The target is the toxin HigB-1, from bacteria.

Target sequence: MIGSFKEGETGSLCRFYQYDELSGDIPMMITRQLRRKLSILAAASSERSLFQPRSNNYERLSGVLEGWSSIRINIQWRLIFRWREGVAYDVYLDPHKY

Starting nanobody, numbered sequentially along the chain: QVQLVESGGALVQPGGSLRLSCAASGFTIRNKLPRWYRQAPGKEREWVAGMEPFRGIKSYEDSVKGRFTISRDDARNTVYLQMNSLKPEDTAVYYCNVYDSREYWGQGTQVTVSS

The predicted pose of the binder on its target:
């Protein structure tokens, strides 16, 4: 379940999720898969449910991103979030660079 | 002052139904993230149900799917949990929780499912 977005309710990712609104911050090439992955995250009830489909490549991050989790959109993009008790918090779109 | 008050907990027989309420005061639940948790004696608190604020998508822990329904009435500033087909393993104290930049918790209401 999605509880919050890192850039808030006016951010491009929240507007895309809630209203299917495209903005320049979201690559058009990923919108189909981004919509699919957001729907998976929204429907998830447990951390374990994010292990499937395997294309999620679910991982708990380490180092500077300790306490964050990720699911993959494609080879270049992922969703990053904090997972706690059935809810994803501070969800944001990451170009897979650290 | 922000307050959440659960009510509707009772003793019910297996297969029975119960509706829990969580009345909010000091803030509005509109556009917030309401959740239900439960804690059985000697166990850790577990998440039961939630309703996300963006598209109103409801999510449930696997053992209650199809039996429990979360809902809300924004005019009454109240969150509900409709519990059907109750089982002895549903026996717990049920807690309302609302996330709004931080978590707010109620004091809980006891549900006991026993013959």
């Amino acid at each position: 379940m999605i509880g919050s977005f890192k850039e808030g309710e006016t951010g491009s990712l929240c507007r895309f999720y809630q209203y299917d609104e495209l903005s320049g911050d979201i690559p058009m090439m990923i919108t189909r898969q981004l919509r699919r992955k957001l729907s998976i995250l929204a429907a998830a009830s447990s951390e374990r449910s994010l292990f499937q489909p395997r294309s999620n490549n679910y991982e708990r991050l380490s180092g500077v991103l300790e306490g964050w989790s990720s699911i993959r959109i494609n080879i270049q993009w992922r969703l990053i979030f904090r997972w706690r008790e059935g809810v994803a918090y501070d969800v944001y779109l990451d170009p897979h660079k650290y | 002052q922000v307050q959440l008050v659960e009510s509707g907990g009772a003793l019910v027989q297996p297969g029975g139904s119960l509706r829990l309420s969580c009345a909010a005061s000091g803030f509005t639940i509109r556009n917030k993230l309401p959740r239900w948790y439960r804690q059985a004696p000697g166990k850790e608190r577990e998440w039961v149900a939630g309703m996300e604020p963006f598209r109103g998508i409801k999510s449930y822990e696997d053992s209650v799917k199809g039996r429990f329904t979360i809902s809300r009435d924004d005019a009454r500033n109240t969150v509900y949990l409709q519990m059907n087909s109750l089982k002895p393993e549903d026996t717990a104290v049920y807690y309302c929780n609302v996330y709004d930049s931080r978590e707010y918790w109620g004091q809980g209401t006891q549900v006991t499912v026993s013959s």

All structures here are predicted, and every outcome is a judgement computed from them, not a measurement.

Trial 1 makes the changes P53A/R55K/K58T/E103D, and the result ranks better than the starting design. In the binder's CDR2, P53 only grazes the target's I2 and G3, while A53 grazes Q18. K55 lies against the target's Y17, as the arginine did, and also reaches Q18. Neither residue at position 58 holds a steady contact. In CDR3, D103 keeps the salt bridge to the target's R84, though it sits near the like charge of E85. The binder's R35 also trades a hydrogen bond to the target's Y89 for one to the E85 backbone. No single change can take the credit, and all four carry forward in the best design so far, the incumbent.

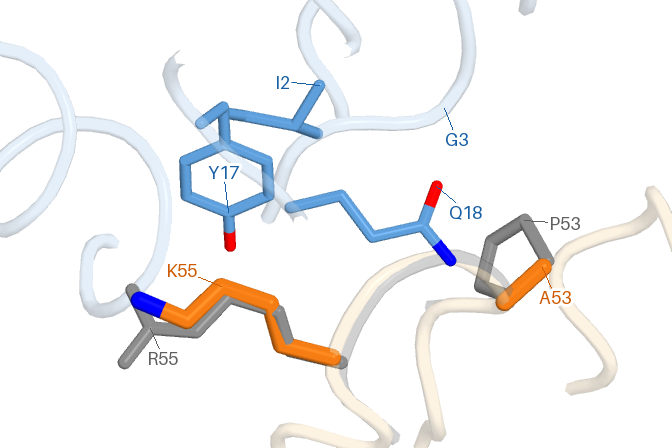
R55K and P53A near the target's I2, G3, Y17 and Q18, with old side chains gray, new ones orange and target residues blue. The close-ups each come from a single predicted structure, whose polar contacts are dashed; only those that persist from model to model count as bonds in the text.

Trial 2 tries M51A in CDR2, and it scores above the incumbent. The methionine only brushes the target's M1, and the alanine has no lasting contact at all, so the contacts do not explain the gain. A smaller residue may let the loop settle more easily. A51 is kept.

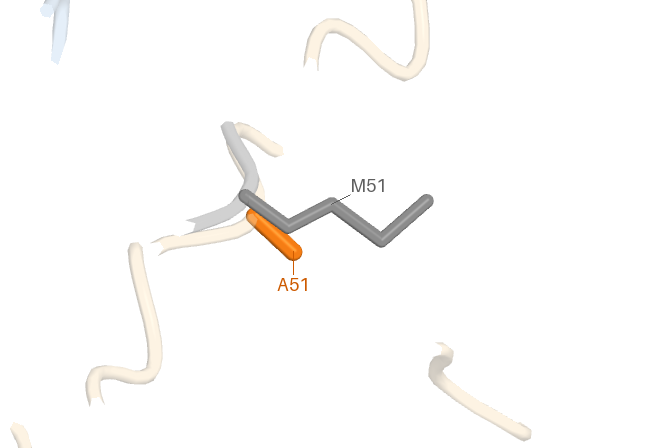
M51A, with no target residue close enough to be drawn.

Trial 3 tests L33F in CDR1 and is far inferior by the score. The binder's L33 rests on the target's M1, G3 and V87. Phenylalanine touches these and I2 as well, but the binder's R30 loses its salt bridge to the target's E9, and R35 switches its hydrogen bond back to Y89. The rigid ring is plausibly too bulky for this spot. Touching more of the target need not mean fitting it better.

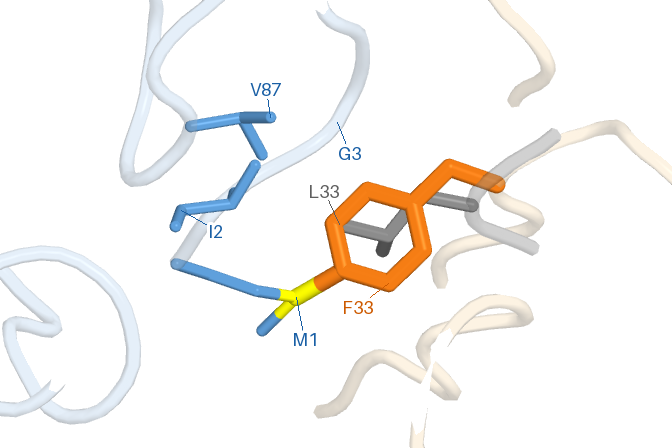
L33F among the target's M1, I2, G3 and V87.

Trial 4 combines G50S/S59E/Y99T/D103L, which ranks far worse. No reliable pose emerges, so only the old contacts can guide us. In CDR2, G50 skims the target's M1 and S59 packs against it. In CDR3, Y99 lies on the target's R84 and Y89, and D103 pairs with R84. Leucine cannot form that salt bridge, and threonine offers much less surface than tyrosine, but the blame cannot be divided.

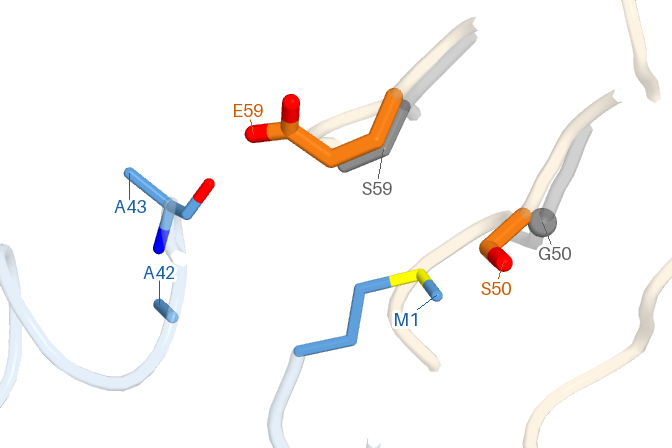
S59E and G50S near the target's M1, A42 and A43, with the variant laid onto the earlier design's pose.

Trial 5, R35V in CDR1, is predicted to bind much more weakly. The arginine packs on the target's V87 and donates a hydrogen bond to the backbone of E85, despite the nearby positive charge of R84. Valine has no side-chain donor and hardly reaches V87. The binder's framework residue Y37 also shifts its hydrogen bond from the E85 side chain to the backbone. Arginine's reach and polar tip seem to be worth the charge repulsion.

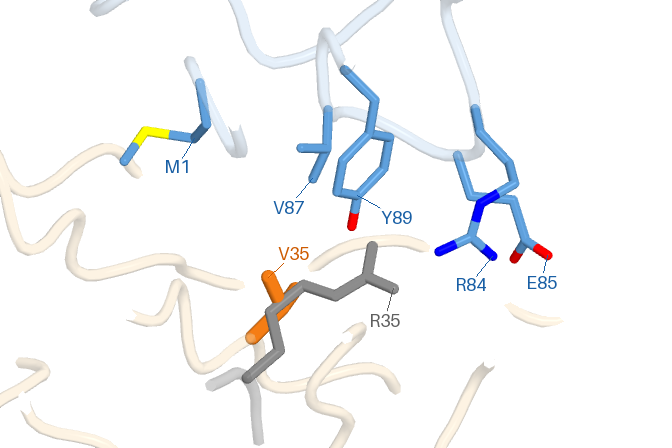
R35V beside the target's M1, R84, E85, V87 and Y89.

Trial 6 makes L33M and scores far below the incumbent. Methionine meets the same target residues as leucine, M1, G3 and V87, so the contacts offer little explanation. Taken with L33F, the result suggests that hydrophobicity is not enough, and that leucine's compact, branched shape matters.

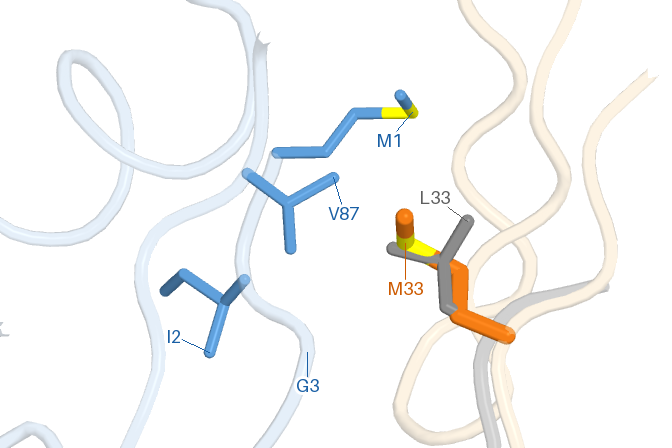
L33M among the target's M1, I2, G3 and V87.

Trial 7 reverses an earlier change with K55R, and the ranking is essentially unchanged. Both side chains lie against the target's Y17 and Q18, and both are long, flexible and positive. The binder's N31 gains a hydrogen bond to the target's E9 without evident benefit. The tie suggests that the gain in trial 1 owes little to R55K. The incumbent keeps its lysine.

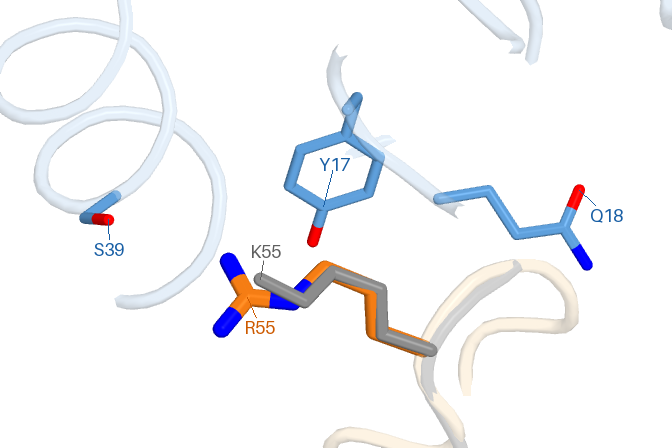
K55R with the target's Y17, Q18 and S39.

Trial 8 puts K55I at the same position and is inferior by the score. Isoleucine still packs on the target's Y17 and Q18, but the binder's framework residue W47 loses its hold on the target's M1 and S45. A short, branched side chain may meet this helix only by shifting the binder slightly.

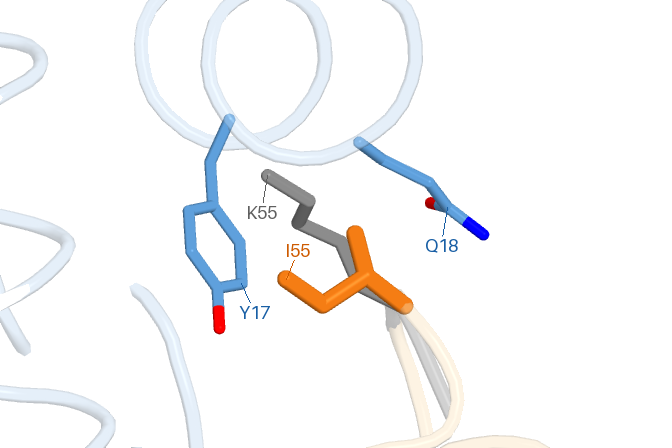
K55I against the target's Y17 and Q18.

Trial 9 tries K55Y, which ranks far worse. The lysine's packing on the target's Y17 and Q18 gives way to a complex that cannot be placed with confidence, so there are no new contacts to read. Since lysine and arginine both outrank isoleucine and tyrosine, the site appears to prefer a flexible, positive side chain, though these trials cannot separate shape from charge.

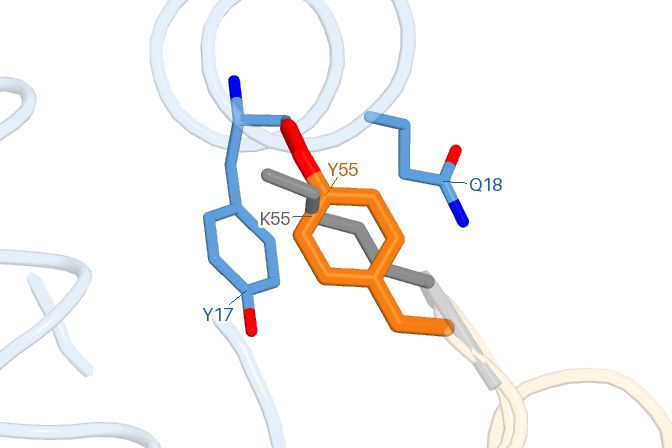
K55Y beside the target's Y17 and Q18.

Trial 10 brings together A51M/A53S/K55R/D103E and falls far below the incumbent in score. The local contacts barely differ: the binder's M51 brushes the target's M1, S53 grazes Q18, R55 lies on Y17 and Q18, and E103 pairs with R84. Elsewhere, the binder's R30 and R35 lose their bonds to the target's E9 and E85. K55R alone is neutral, and trial 2 favors alanine at 51, so the returning methionine probably contributes. The effects of A53S and D103E remain unresolved.

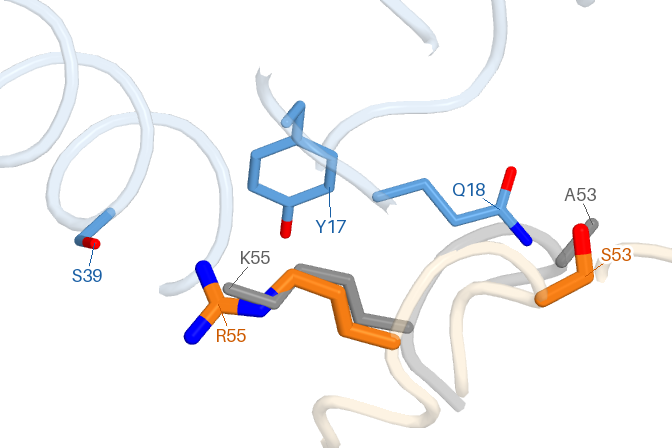
K55R and A53S near the target's Y17, Q18 and S39.

Trial 11, R30Y/L33R/G50Y/D103Q, is predicted to bind far more weakly, and the model finds no dependable pose. The changes remove the charges that pair with the target's E9 and R84, put a charge where leucine meets M1 and V87, and add a large ring where glycine skims M1. L33R is a natural suspect, given how poorly even nonpolar replacements fare, but it is not tested alone.

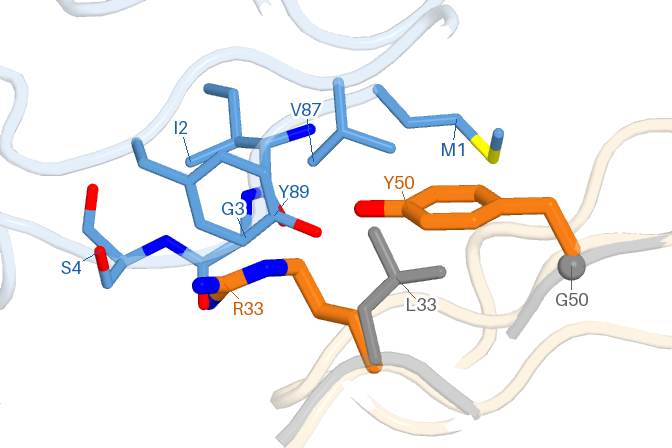
L33R and G50Y near the target's M1, I2, G3, S4, V87 and Y89, with the variant laid onto the earlier design's pose.

Trial 12 makes R35G and proves far inferior by the score. Glycine gives up the arginine's packing on the target's V87 and its hydrogen bond to E85, and replaces neither. The binder's W47 also leaves the target's M1, and Y99 leaves R84. As with valine, relieving the repulsion from R84 apparently cannot make up for losing a long side chain that bridges to the target.

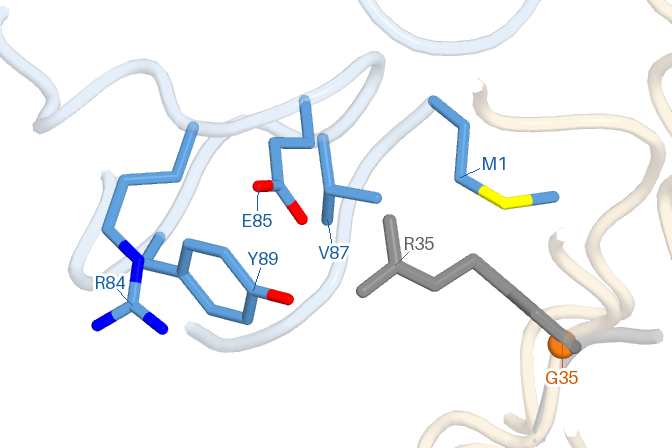
R35G beside the target's M1, R84, E85, V87 and Y89.

Trial 13 applies R30Y/R35H/F54T/Y99F, and this variant ranks far worse, with no trustworthy pose. In the incumbent, the binder's F54 spreads across the target's I2 to F5 and the helix residues C14, Y17 and Q18, and its backbone hydrogen bonds to Q18. Threonine could hardly cover that surface. However, the variant also replaces the sensitive R35, removes the charge of R30 and strips the hydroxyl from Y99, so F54T cannot be singled out.

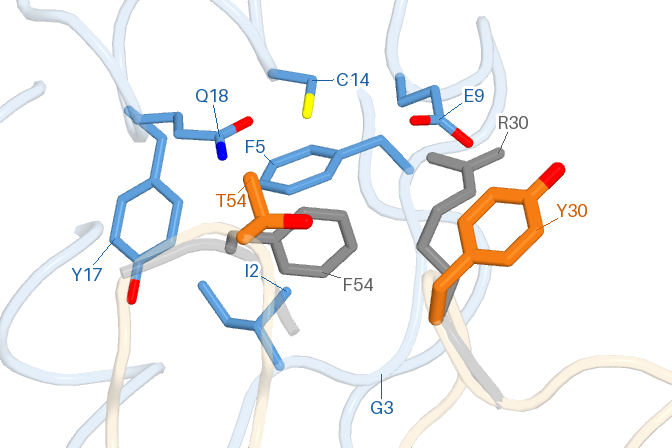
F54T and R30Y near the target's I2, G3, F5, E9, C14, Y17 and Q18, with the variant laid onto the earlier design's pose.

Trial 14 tests P34K in CDR1, and it is superior by the score. Neither proline nor lysine makes steady contact with the target, but the neighbors rearrange. The binder's N31 now hydrogen bonds to the target's E9 and Q18, and L33 extends to Y89. R30 loses its salt bridge to E9, while R35 leaves the E85 backbone and the like charge of R84, so neither of those bonds is indispensable. Removing proline's backbone constraint may let CDR1 seat itself better. K34 joins the incumbent.

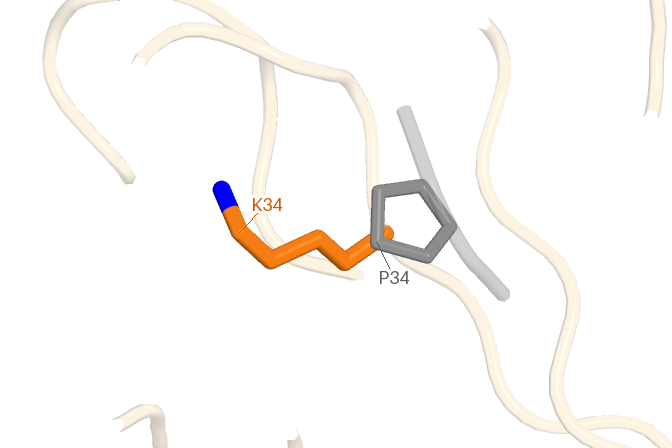
P34K, with no target residue near enough to be shown.

Trial 15 makes A53V in CDR2 and scores far below the new incumbent. There, the binder's A53 packs on the target's G3 and forms a backbone-to-backbone hydrogen bond with I2. Valine keeps neither contact, and the binder's N31 loses its bonds to E9 and Q18. Backbone pairing needs a close approach, which a branched side chain probably obstructs.

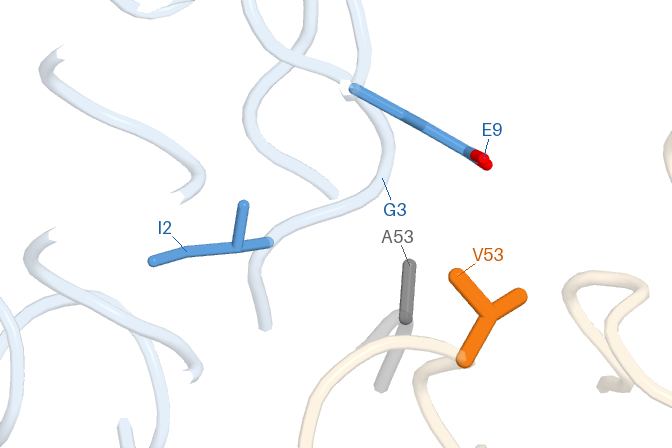
A53V near the target's I2, G3 and E9.

Trial 16, Y99M in CDR3, is predicted to bind much more weakly. Methionine still touches the target's Y89, but the binder's L33 loses G3 and Y89, and R35 loses V87. The flat tyrosine ring may both suit its aromatic partner and support the nearby CDR1 side chains in a way that a flexible chain cannot.

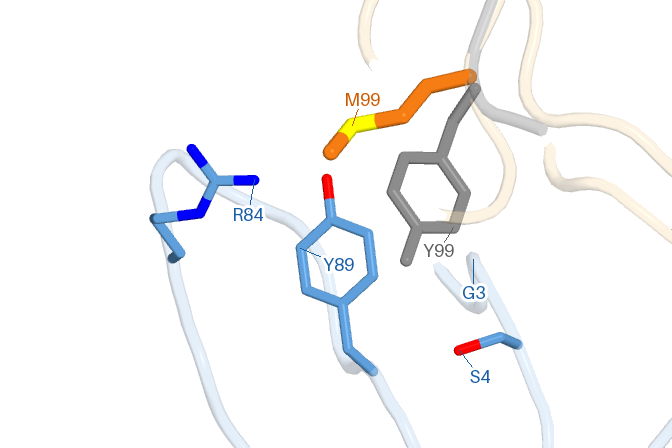
Y99M with the target's G3, S4, R84 and Y89.

The best design overall is the one from trial 14. It carries P34K/M51A/P53A/R55K/K58T/E103D, ranks far better than the start and has a confidently predicted interface.

Final sequence: QVQLVESGGALVQPGGSLRLSCAASGFTIRNKLKRWYRQAPGKEREWVAGAEAFKGITSYEDSVKGRFTISRDDARNTVYLQMNSLKPEDTAVYYCNVYDSRDYWGQGTQVTVSS

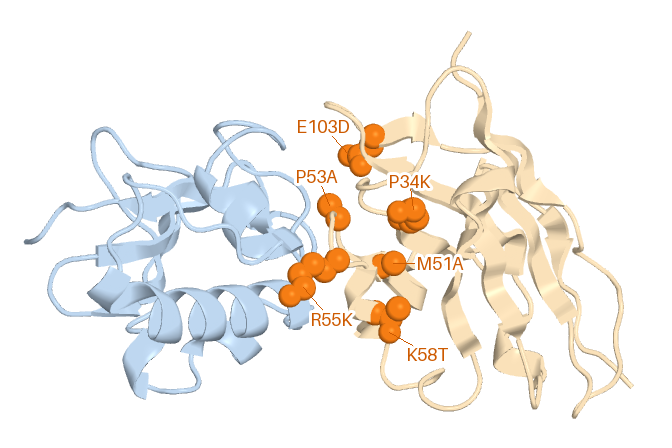
The whole final complex, with the target pale blue, the binder pale orange and the side chains that differ from the start as orange spheres.

The predictions favor a binder that fits closely around the target's N-terminus and the strand residues beside it. On the target's M1, G3, V87 and Y89, they favor leucine at binder position 33, a long hydrogen-bonding arginine at 35 and tyrosine at 99. Alanine at 53 leaves room for backbone pairing with the target's I2. Against the helix bearing Y17 and Q18, lysine or arginine suits position 55, next to the broadly packed F54.

Around these, the binder's N31 hydrogen bonds to the target's E9 and Q18, Y37 to E85 and E52 to Y17, while W47 and S59 pack on M1 and D103 pairs with R84. These roles, like that of F54, are modelled but not tested by single changes. Away from direct contact, the predictions prefer lysine to proline at 34 and alanine to methionine at 51. They disfavor phenylalanine or methionine at 33, small residues at 35, valine at 53, isoleucine or tyrosine at 55 and methionine at 99, even where the replacement still touches the same target residues.